A tryptophan, set in a helix beside a phenylalanine and a leucine, marked one side of the binding site on an Enterobacteriaceae LysR substrate-binding domain-containing protein. Near this hydrophobic patch ran a strand with backbone groups available for pairing.

The target sequence was: MRALAEVEYLFDEEILPVCSGSLLAMSDQKLSVAELLTELPLLHQSTRITGWEEWFALSGVSSPLVNNGPRFDLLSMLIAAVRSNLGVALLPRFAIQHDLDSGDMVIPCDVPIRTGNRFIMTWQEEKSDSPHLQQFREWLLAKSVVPQEM

The starting design, a 92-residue minibinder, was: GELVDSEELILLAERKNGKIYRFRLVLDIYEDGKTVTYRVELYRIDDDGEETLVSSSEEPAPKGQEAELSITLSRDENPNAEAAIFLFVSNR

Modelled complex:
């Protein structure tokens, strides 16, 4: 006999170029996306199997500097670097959703890499009526929802 | 303050290759007069069932106001399983 569990899909992983709102504001507002990404330092995650090369191929944007820029071993260090105005990084949307909501971080070109990784939440069926659990689930869902544009 | 509720969720991070990482997310709610404190803890669950605390966050808020919490799934523990969960919690 197996314990009854409720399952709910949460989100798929999306990776996007992200910079701080401050850094973008200091840039020439007349620049194209390609010019902007040439002017700003590109920050790299050493362990990401996707990368700036994949993003530029997907987006059709060109940069002669695609492999240039600092490398960071940890996602947390990469996020901190973006917050400190060091450049543009490819970041998972879920990791910085609150920074996007507040405007502390911005997406200069909304072309996501969809990695194929996904997140699911589960709980015991008998707890489905718990008000605090329902509130908890709803806020996880609200913070993880990515607008579906097609 | 006094613990008034404790809830948990299991999170599954399914990789493209089918590998699944398991986490337990725990929300504890404390009340002290007109103040509510939310504490969120994230544990990674190993294949043998051992749990390791990965991240925690705690935020007091006046009752009926939002509290902002953040949880990061990965710092230094497994670069290939890296994920972060950010939570915004409100007590209405």
């Amino acid at each position: 006999m197996r314990a009854l569990a409720e399952v709910e899909y949460l989100f798929d992983e999306e990776i996007l170029p992200v910079c701080s709102g401050s850094l973008l504001a200091m840039s020439d507002q007349k620049l194209s996306v390609a010019e902007l990404l040439t002017e700003l330092p590109l920050l790299h995650q050493s362990t990401r199997i996707t990368g700036w090369e994949e993003w530029f191929a997907l987006s059709g944007v060109s940069s002669p500097l695609v492999n240039n820029g600092p490398r960071f071993d940890l996602l947390s260090m990469l996020i901190a670097a973006v917050r400190s105005n060091l450049g543009v990084a490819l970041l998972p949307r879920f990791a910085i959703q609150h920074d996007l909501d507040s405007g502390d971080m911005v997406i200069p070109c909304d072309v996501p890499i969809r990695t194929g990784n996904r997140f699911i939440m589960t709980w015991q069926e008998e707890k489905s009526d718990s008000p605090h659990l329902q509130q908890f689930r709803e806020w996880l869902l609200a913070k993880s929802v990515v607008p579906q544009e097609m | 303050g006094e613990l008034v509720d404790s809830e948990e969720l299991i999170l599954l991070a399914e990789r493209k290759n089918g590998k699944i990482y398991r986490f337990r997310l725990v929300l504890d709610i404390y009340e002290d007069g007109k103040t509510v404190t939310y504490r969120v803890e994230l544990y990674r669950i190993d294949d043998d069932g051992e749990e390791t605390l990965v991240s925690s966050s705690e935020e007091p808020a006046p009752k009926g106001q939002e509290a902002e919490l953040s949880i990061t799934l990965s710092r230094d523990e497994n670069p290939n399983a890296e994920a972060a969960i950010f939570l915004f919690v409100s007590n209405r």

Every structure and every effect on binding described here came from computation, not experiment.

In the starting model, the binder's first strand paired with target Arg118, Ile120 and Thr122. Its second strand lay against target Phe136 and Leu140, and its sixth reached the tryptophan, Trp139. Each round introduced mutations into the parent sequence, meaning the best design up to that point.

Round 1 evaluated Glu7Leu + Leu9Glu, and this binder was predicted to bind far more weakly than the parent sequence. In the parent's first strand, Glu7 hydrogen-bonded to target Ser130, while Leu9 nestled among target Trp123, Leu133, Phe136 and Arg137. The variant could not be placed reliably on the target. Burying a carboxylate among largely nonpolar neighbours was probably costly, although leucine at position 7 also gave up a hydrogen-bonding group.

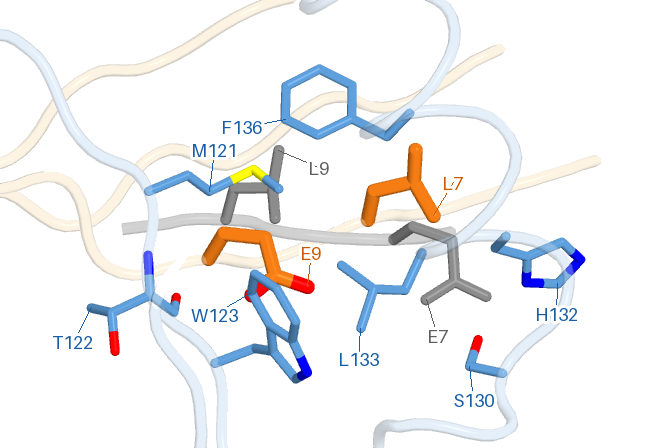
Glu7Leu + Leu9Glu near target Trp123, Ser130, Leu133 and Phe136, with old side chains gray, new ones orange and target residues blue. Dashes in these pictures mark polar contacts in a single prediction; only those that persist from model to model count as bonds in the text.

In round 2, the Leu9Asn + Ile10His variant's predicted hold on the target was far looser than the parent's. No dependable complex emerged. Binder Ile10 had paired with target Thr122 through the backbone and rested against it. Histidine could in principle keep that pairing, so the polar asparagine in Leu9's hydrophobic seat was a plausible cause, though the two effects were not separated.

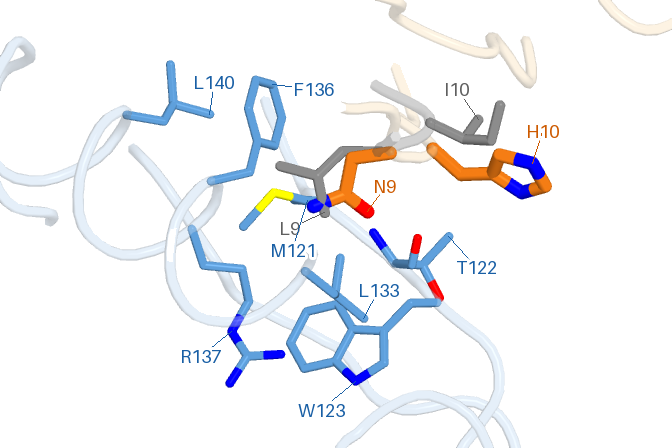
Leu9Asn + Ile10His among target Thr122, Trp123, Leu133 and Phe136.

Round 3, Glu7His + Asp76Val, was a computed regression from the parent sequence. Binder Glu7 had touched target His132 and Leu133 besides bonding to Ser130, and Asp76, in a binder loop, had leaned on target Leu74. Valine might seem a good neighbour for leucine, but the variant's position was uncertain, and any such benefit went unseen.

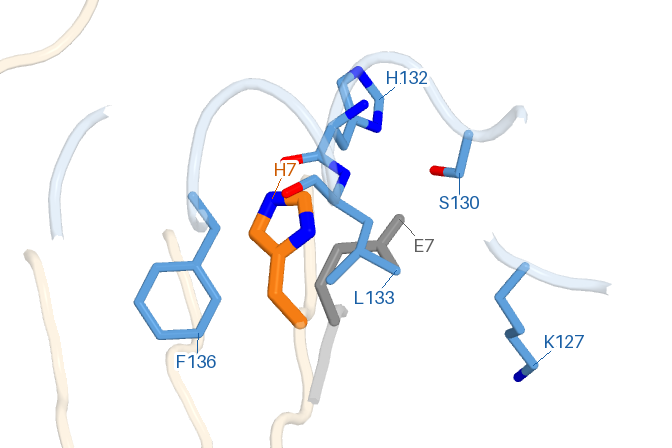
Glu7His beside target Lys127, Ser130, His132 and Leu133.

Leu12Phe + Glu68Gln, in round 4, was predicted to be a setback. Binder Leu12 had made a backbone pairing with target Ile120, whereas Glu68, on the fifth strand, only grazed target His98. A bulky ring may have disturbed the paired strands, but with no trustworthy model of the variant, the contacts left the cause open.

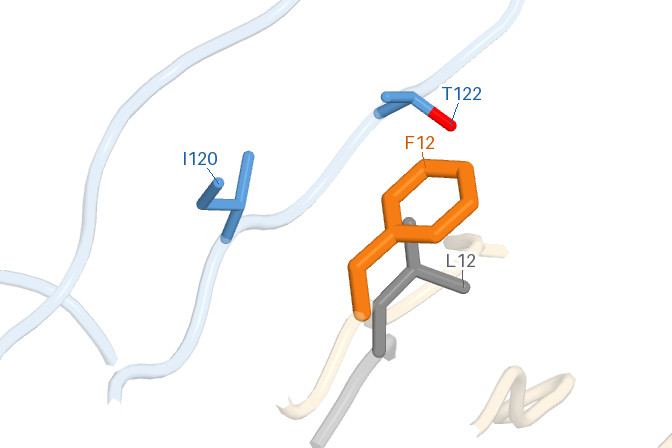
Leu12Phe alongside target Ile120 and Thr122.

With Glu7Asp + Ser90Gln in round 5, predicted binding weakened. The binding geometry was again unresolved. Aspartate retained the charge of binder Glu7 but was one methylene shorter, perhaps too short to reach target Ser130. The binder's loop residue Ser90 had merely brushed target Gln135, although its replacement could also have contributed.

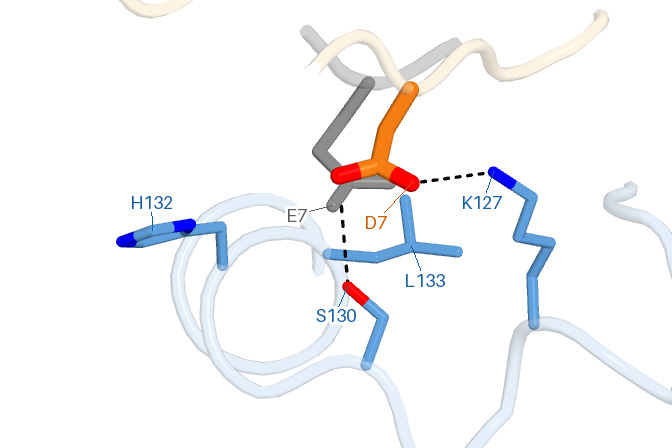
Glu7Asp with target Lys127, Ser130, His132 and Leu133.

The round 6 mutant, Glu7Lys + Leu27Val, showed greatly diminished binding in the calculation. It had no well-defined placement. Lysine reversed the charge near target Lys127, inviting repulsion, while valine shortened a second-strand side chain that had rested on target Phe136. Either change could have loosened the binder's grip around the target helix.

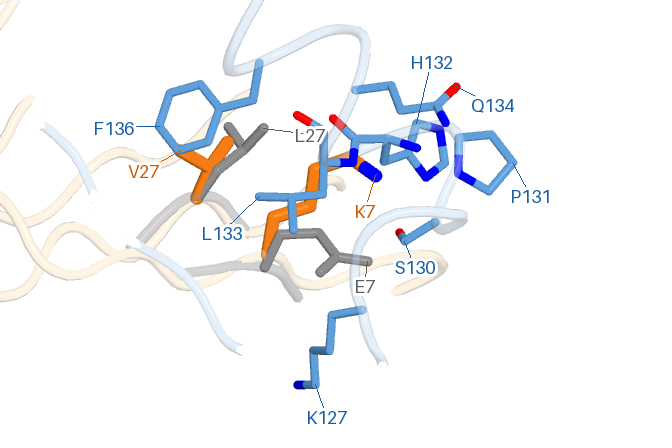
Glu7Lys + Leu27Val, laid onto the earlier design's pose, near target Lys127, Ser130 and Phe136.

Round 7 evaluated Ala13Leu + Leu25Lys, which was expected to bind much more weakly than the parent sequence. Binder Ala13 had fitted against target Phe119, and Leu25, on the second strand, had covered target Phe136 and Leu140. No reliable arrangement was found for the variant. Crowding at the first position and a buried charge at the second were both reasonable explanations.

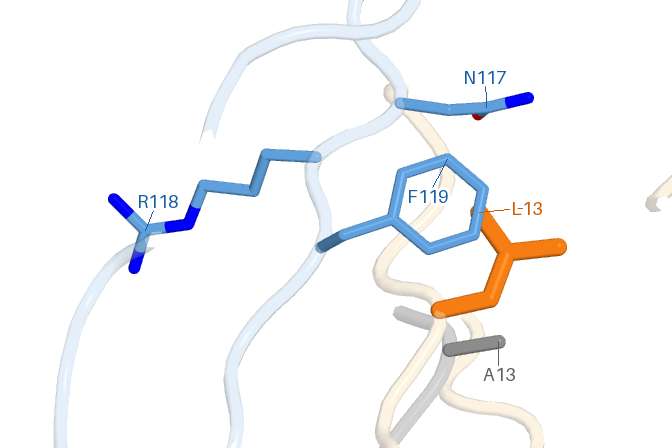
Ala13Leu next to target Asn117, Arg118 and Phe119.

In round 8, the Leu9Phe + Glu14Lys variant's modelled hold was much looser than the parent's. Its contacts could not be assigned with confidence. Binder Glu14 had formed both a backbone hydrogen bond and a salt bridge with target Arg118, so lysine would have set two positive charges together. Phenylalanine kept position 9 hydrophobic but may have been too large. The starting design remained the parent.

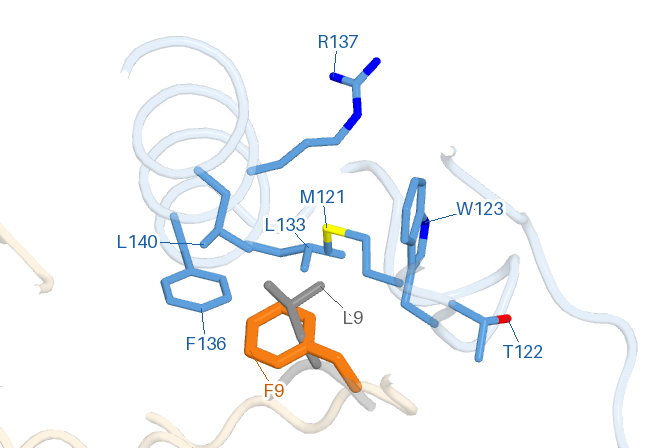
Leu9Phe among target Met121, Trp123, Leu133, Phe136 and Leu140.

Round 9, Arg75Tyr + Ser90Lys, was a predicted improvement on the parent sequence. Both mutations lay in binder loops. Arg75 had scarcely reached target Leu74, whereas Tyr75 settled against target Phe119. Position 90 exchanged a glancing contact with target Gln135 for one with Trp139. Elsewhere, binder Arg15 gained a hydrogen bond to target Asn117, and binder Leu27 and Asn80 met target Trp139 and Thr47 respectively, while binder Ile29 left target His132. The aromatic contact may have helped, but so may these wider adjustments. Both mutations were carried forward.

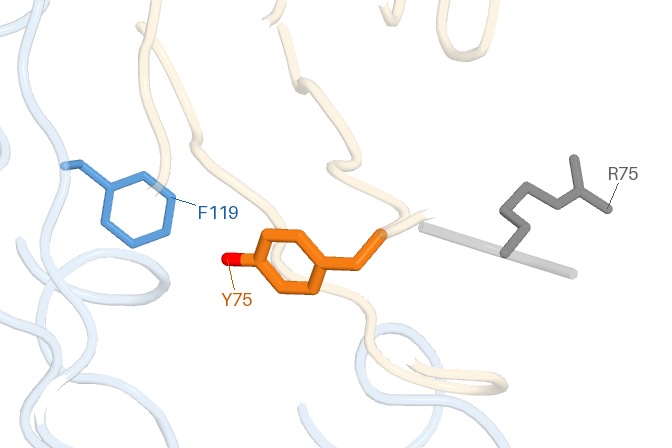
Arg75Tyr beside target Phe119, with the old binder laid onto the new pose.

Asp5Glu + Ala84Val, in round 10, was computed to be a large improvement. On the first strand, Glu5 kept the aspartate's hydrogen bond and packing with target His132. On the sixth, Ala84 had only skimmed target Leu75, Phe94 and Ala95, but Val84 sat against Leu75 and Ser76, suggesting that its extra methyl groups filled unused space. Binder Ile29 and Ile85 also gained contacts with target Trp139 and Phe11 respectively, although the recent Arg15 hydrogen bond and Asn80 contact were among those lost. Neither mutation was tested alone, and both entered the parent sequence.

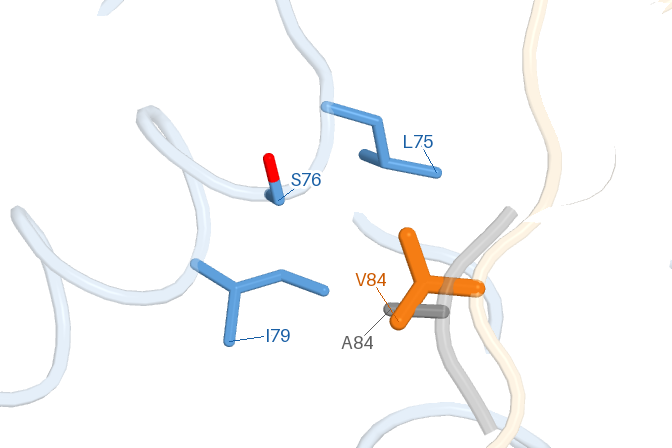
Ala84Val near target Leu75, Ser76 and Ile79.

With Leu12Ile + Lys16Ala in round 11, predicted binding improved. Binder Ile12 preserved the backbone pairing with target Ile120. In the following loop, Ala16 still touched target Gly116 and made a backbone hydrogen bond to Asn117, so neither interaction required lysine. The new contact was between binder Glu14 and target Ile120. Beta-branched isoleucine favors strands and may have steadied this one, but the contacts explained little of the gain. Both mutations were kept.

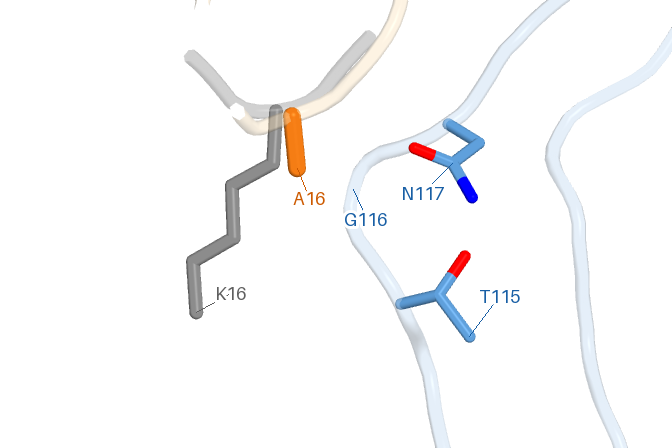
Lys16Ala by target Thr115, Gly116 and Asn117.

The round 12 mutant, Val89Ile + Arg92Asn, had sharply diminished predicted binding. Ile89, on the sixth strand, lay against target Trp139 as valine had, and the binder's terminal residue made no lasting contact in either form. However, binder Ile29 lost Trp139, and binder Ala83 shifted from target Phe119 to Phe94. The larger isoleucine may have upset the fit around the tryptophan, though these modest changes hardly accounted for so large a loss.

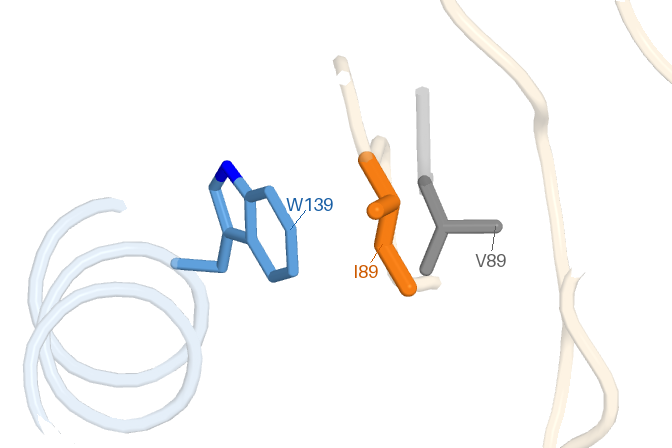
Val89Ile against target Trp139.

Round 13 evaluated Glu68Pro + Val89Ile, and this binder was predicted to bind far more weakly than the parent sequence. By now binder Glu68 formed a salt bridge with target Arg83. Proline removed that bridge and, lacking an amide hydrogen, was poorly suited to a strand. Ile89 again touched target Trp139 while binder Ile29 lost it. The recurrence cast suspicion on Val89Ile without isolating its effect.

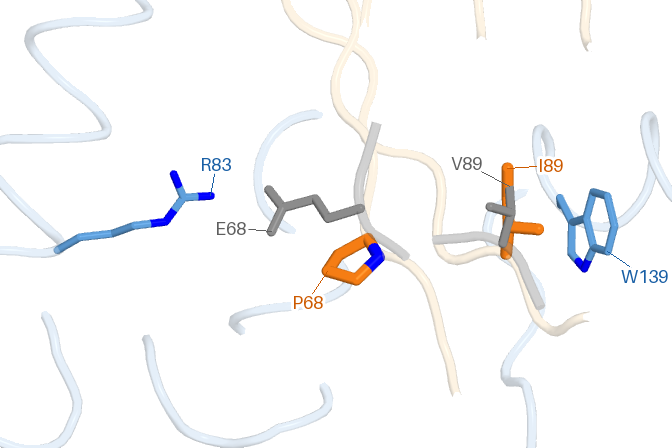
Glu68Pro + Val89Ile with target Arg83 and Trp139.

In round 14, the Glu14Ser + Phe88Ala variant's computed hold was far looser than the parent's. Binder Ser14 retained the backbone bond to target Arg118 but gave up the salt bridge and the packing against Arg118 and Ile120. On the sixth strand, Phe88 had rested on target His98, whereas alanine made only faint contact with Trp139 and Lys143. Binder Glu68 also lost its salt bridge. Backbone pairing apparently could not compensate for the missing side chains.

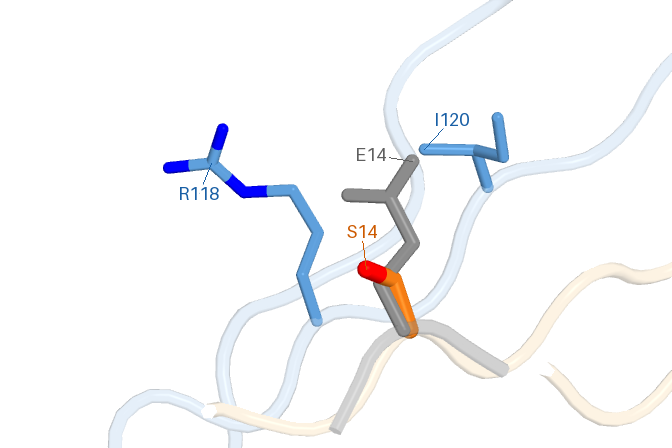
Glu14Ser beside target Arg118 and Ile120.

Round 15, Arg15Met + Phe86Asp, was a large predicted regression from the parent sequence. Binder Met15 touched target Asn117 just as arginine had. Phe86, on the sixth strand, had come to lie against target Ile79 and Arg83, but aspartate abandoned both and only just reached Lys143. The Glu68 salt bridge disappeared too. Despite the nearby arginine, this surface seemed to prefer a broad nonpolar ring to a small acid, although Met15 may have shared responsibility.

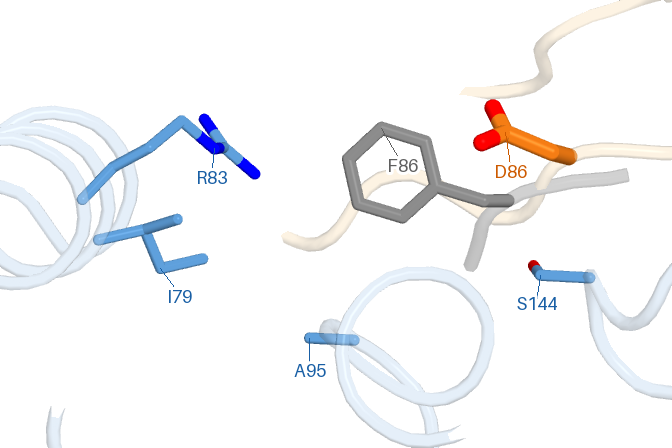
Phe86Asp near target Ile79, Arg83 and Ala95.

The best design was therefore that of round 11, carrying Asp5Glu + Leu12Ile + Lys16Ala + Arg75Tyr + Ala84Val + Ser90Lys. It was predicted to bind far better than the starting design, and its interface was modelled with confidence.

Its sequence was: GELVESEELILIAERANGKIYRFRLVLDIYEDGKTVTYRVELYRIDDDGEETLVSSSEEPAPKGQEAELSITLSYDENPNAEAVIFLFVKNR

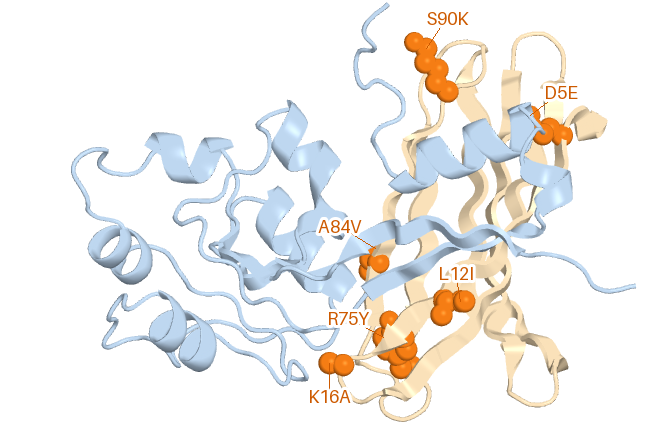
The whole final complex, with the target pale blue, the binder pale orange and side chains that differ from the start as orange spheres.

The predictions favored a binder whose first strand paired with target Thr122, Ile120 and Arg118 through positions 10, 12 and 14, with isoleucine at the first two. They favored glutamate at binder position 7, reaching target Lys127 and Ser130, and at positions 14 and 68, facing target Arg118 and Arg83. Alanine sufficed at position 16.

Around these polar anchors, the preferred side chains were hydrophobic. Binder Leu9, Leu25, Leu27, Ile29, Leu87 and Val89 covered the target helix bearing Phe136, Trp139 and Leu140. Binder Val84 suited target Leu75 and Ser76, while aromatic rings at positions 86 and 88 met target Ile79 and His98. Because mutations came in pairs, each individual preference remained an inference. With that caution, the predictions argued against polar or charged residues at positions 9, 25 and 86, replacing the anchoring glutamates, trimming positions 27 and 88, and adding bulk at positions 13 and 89.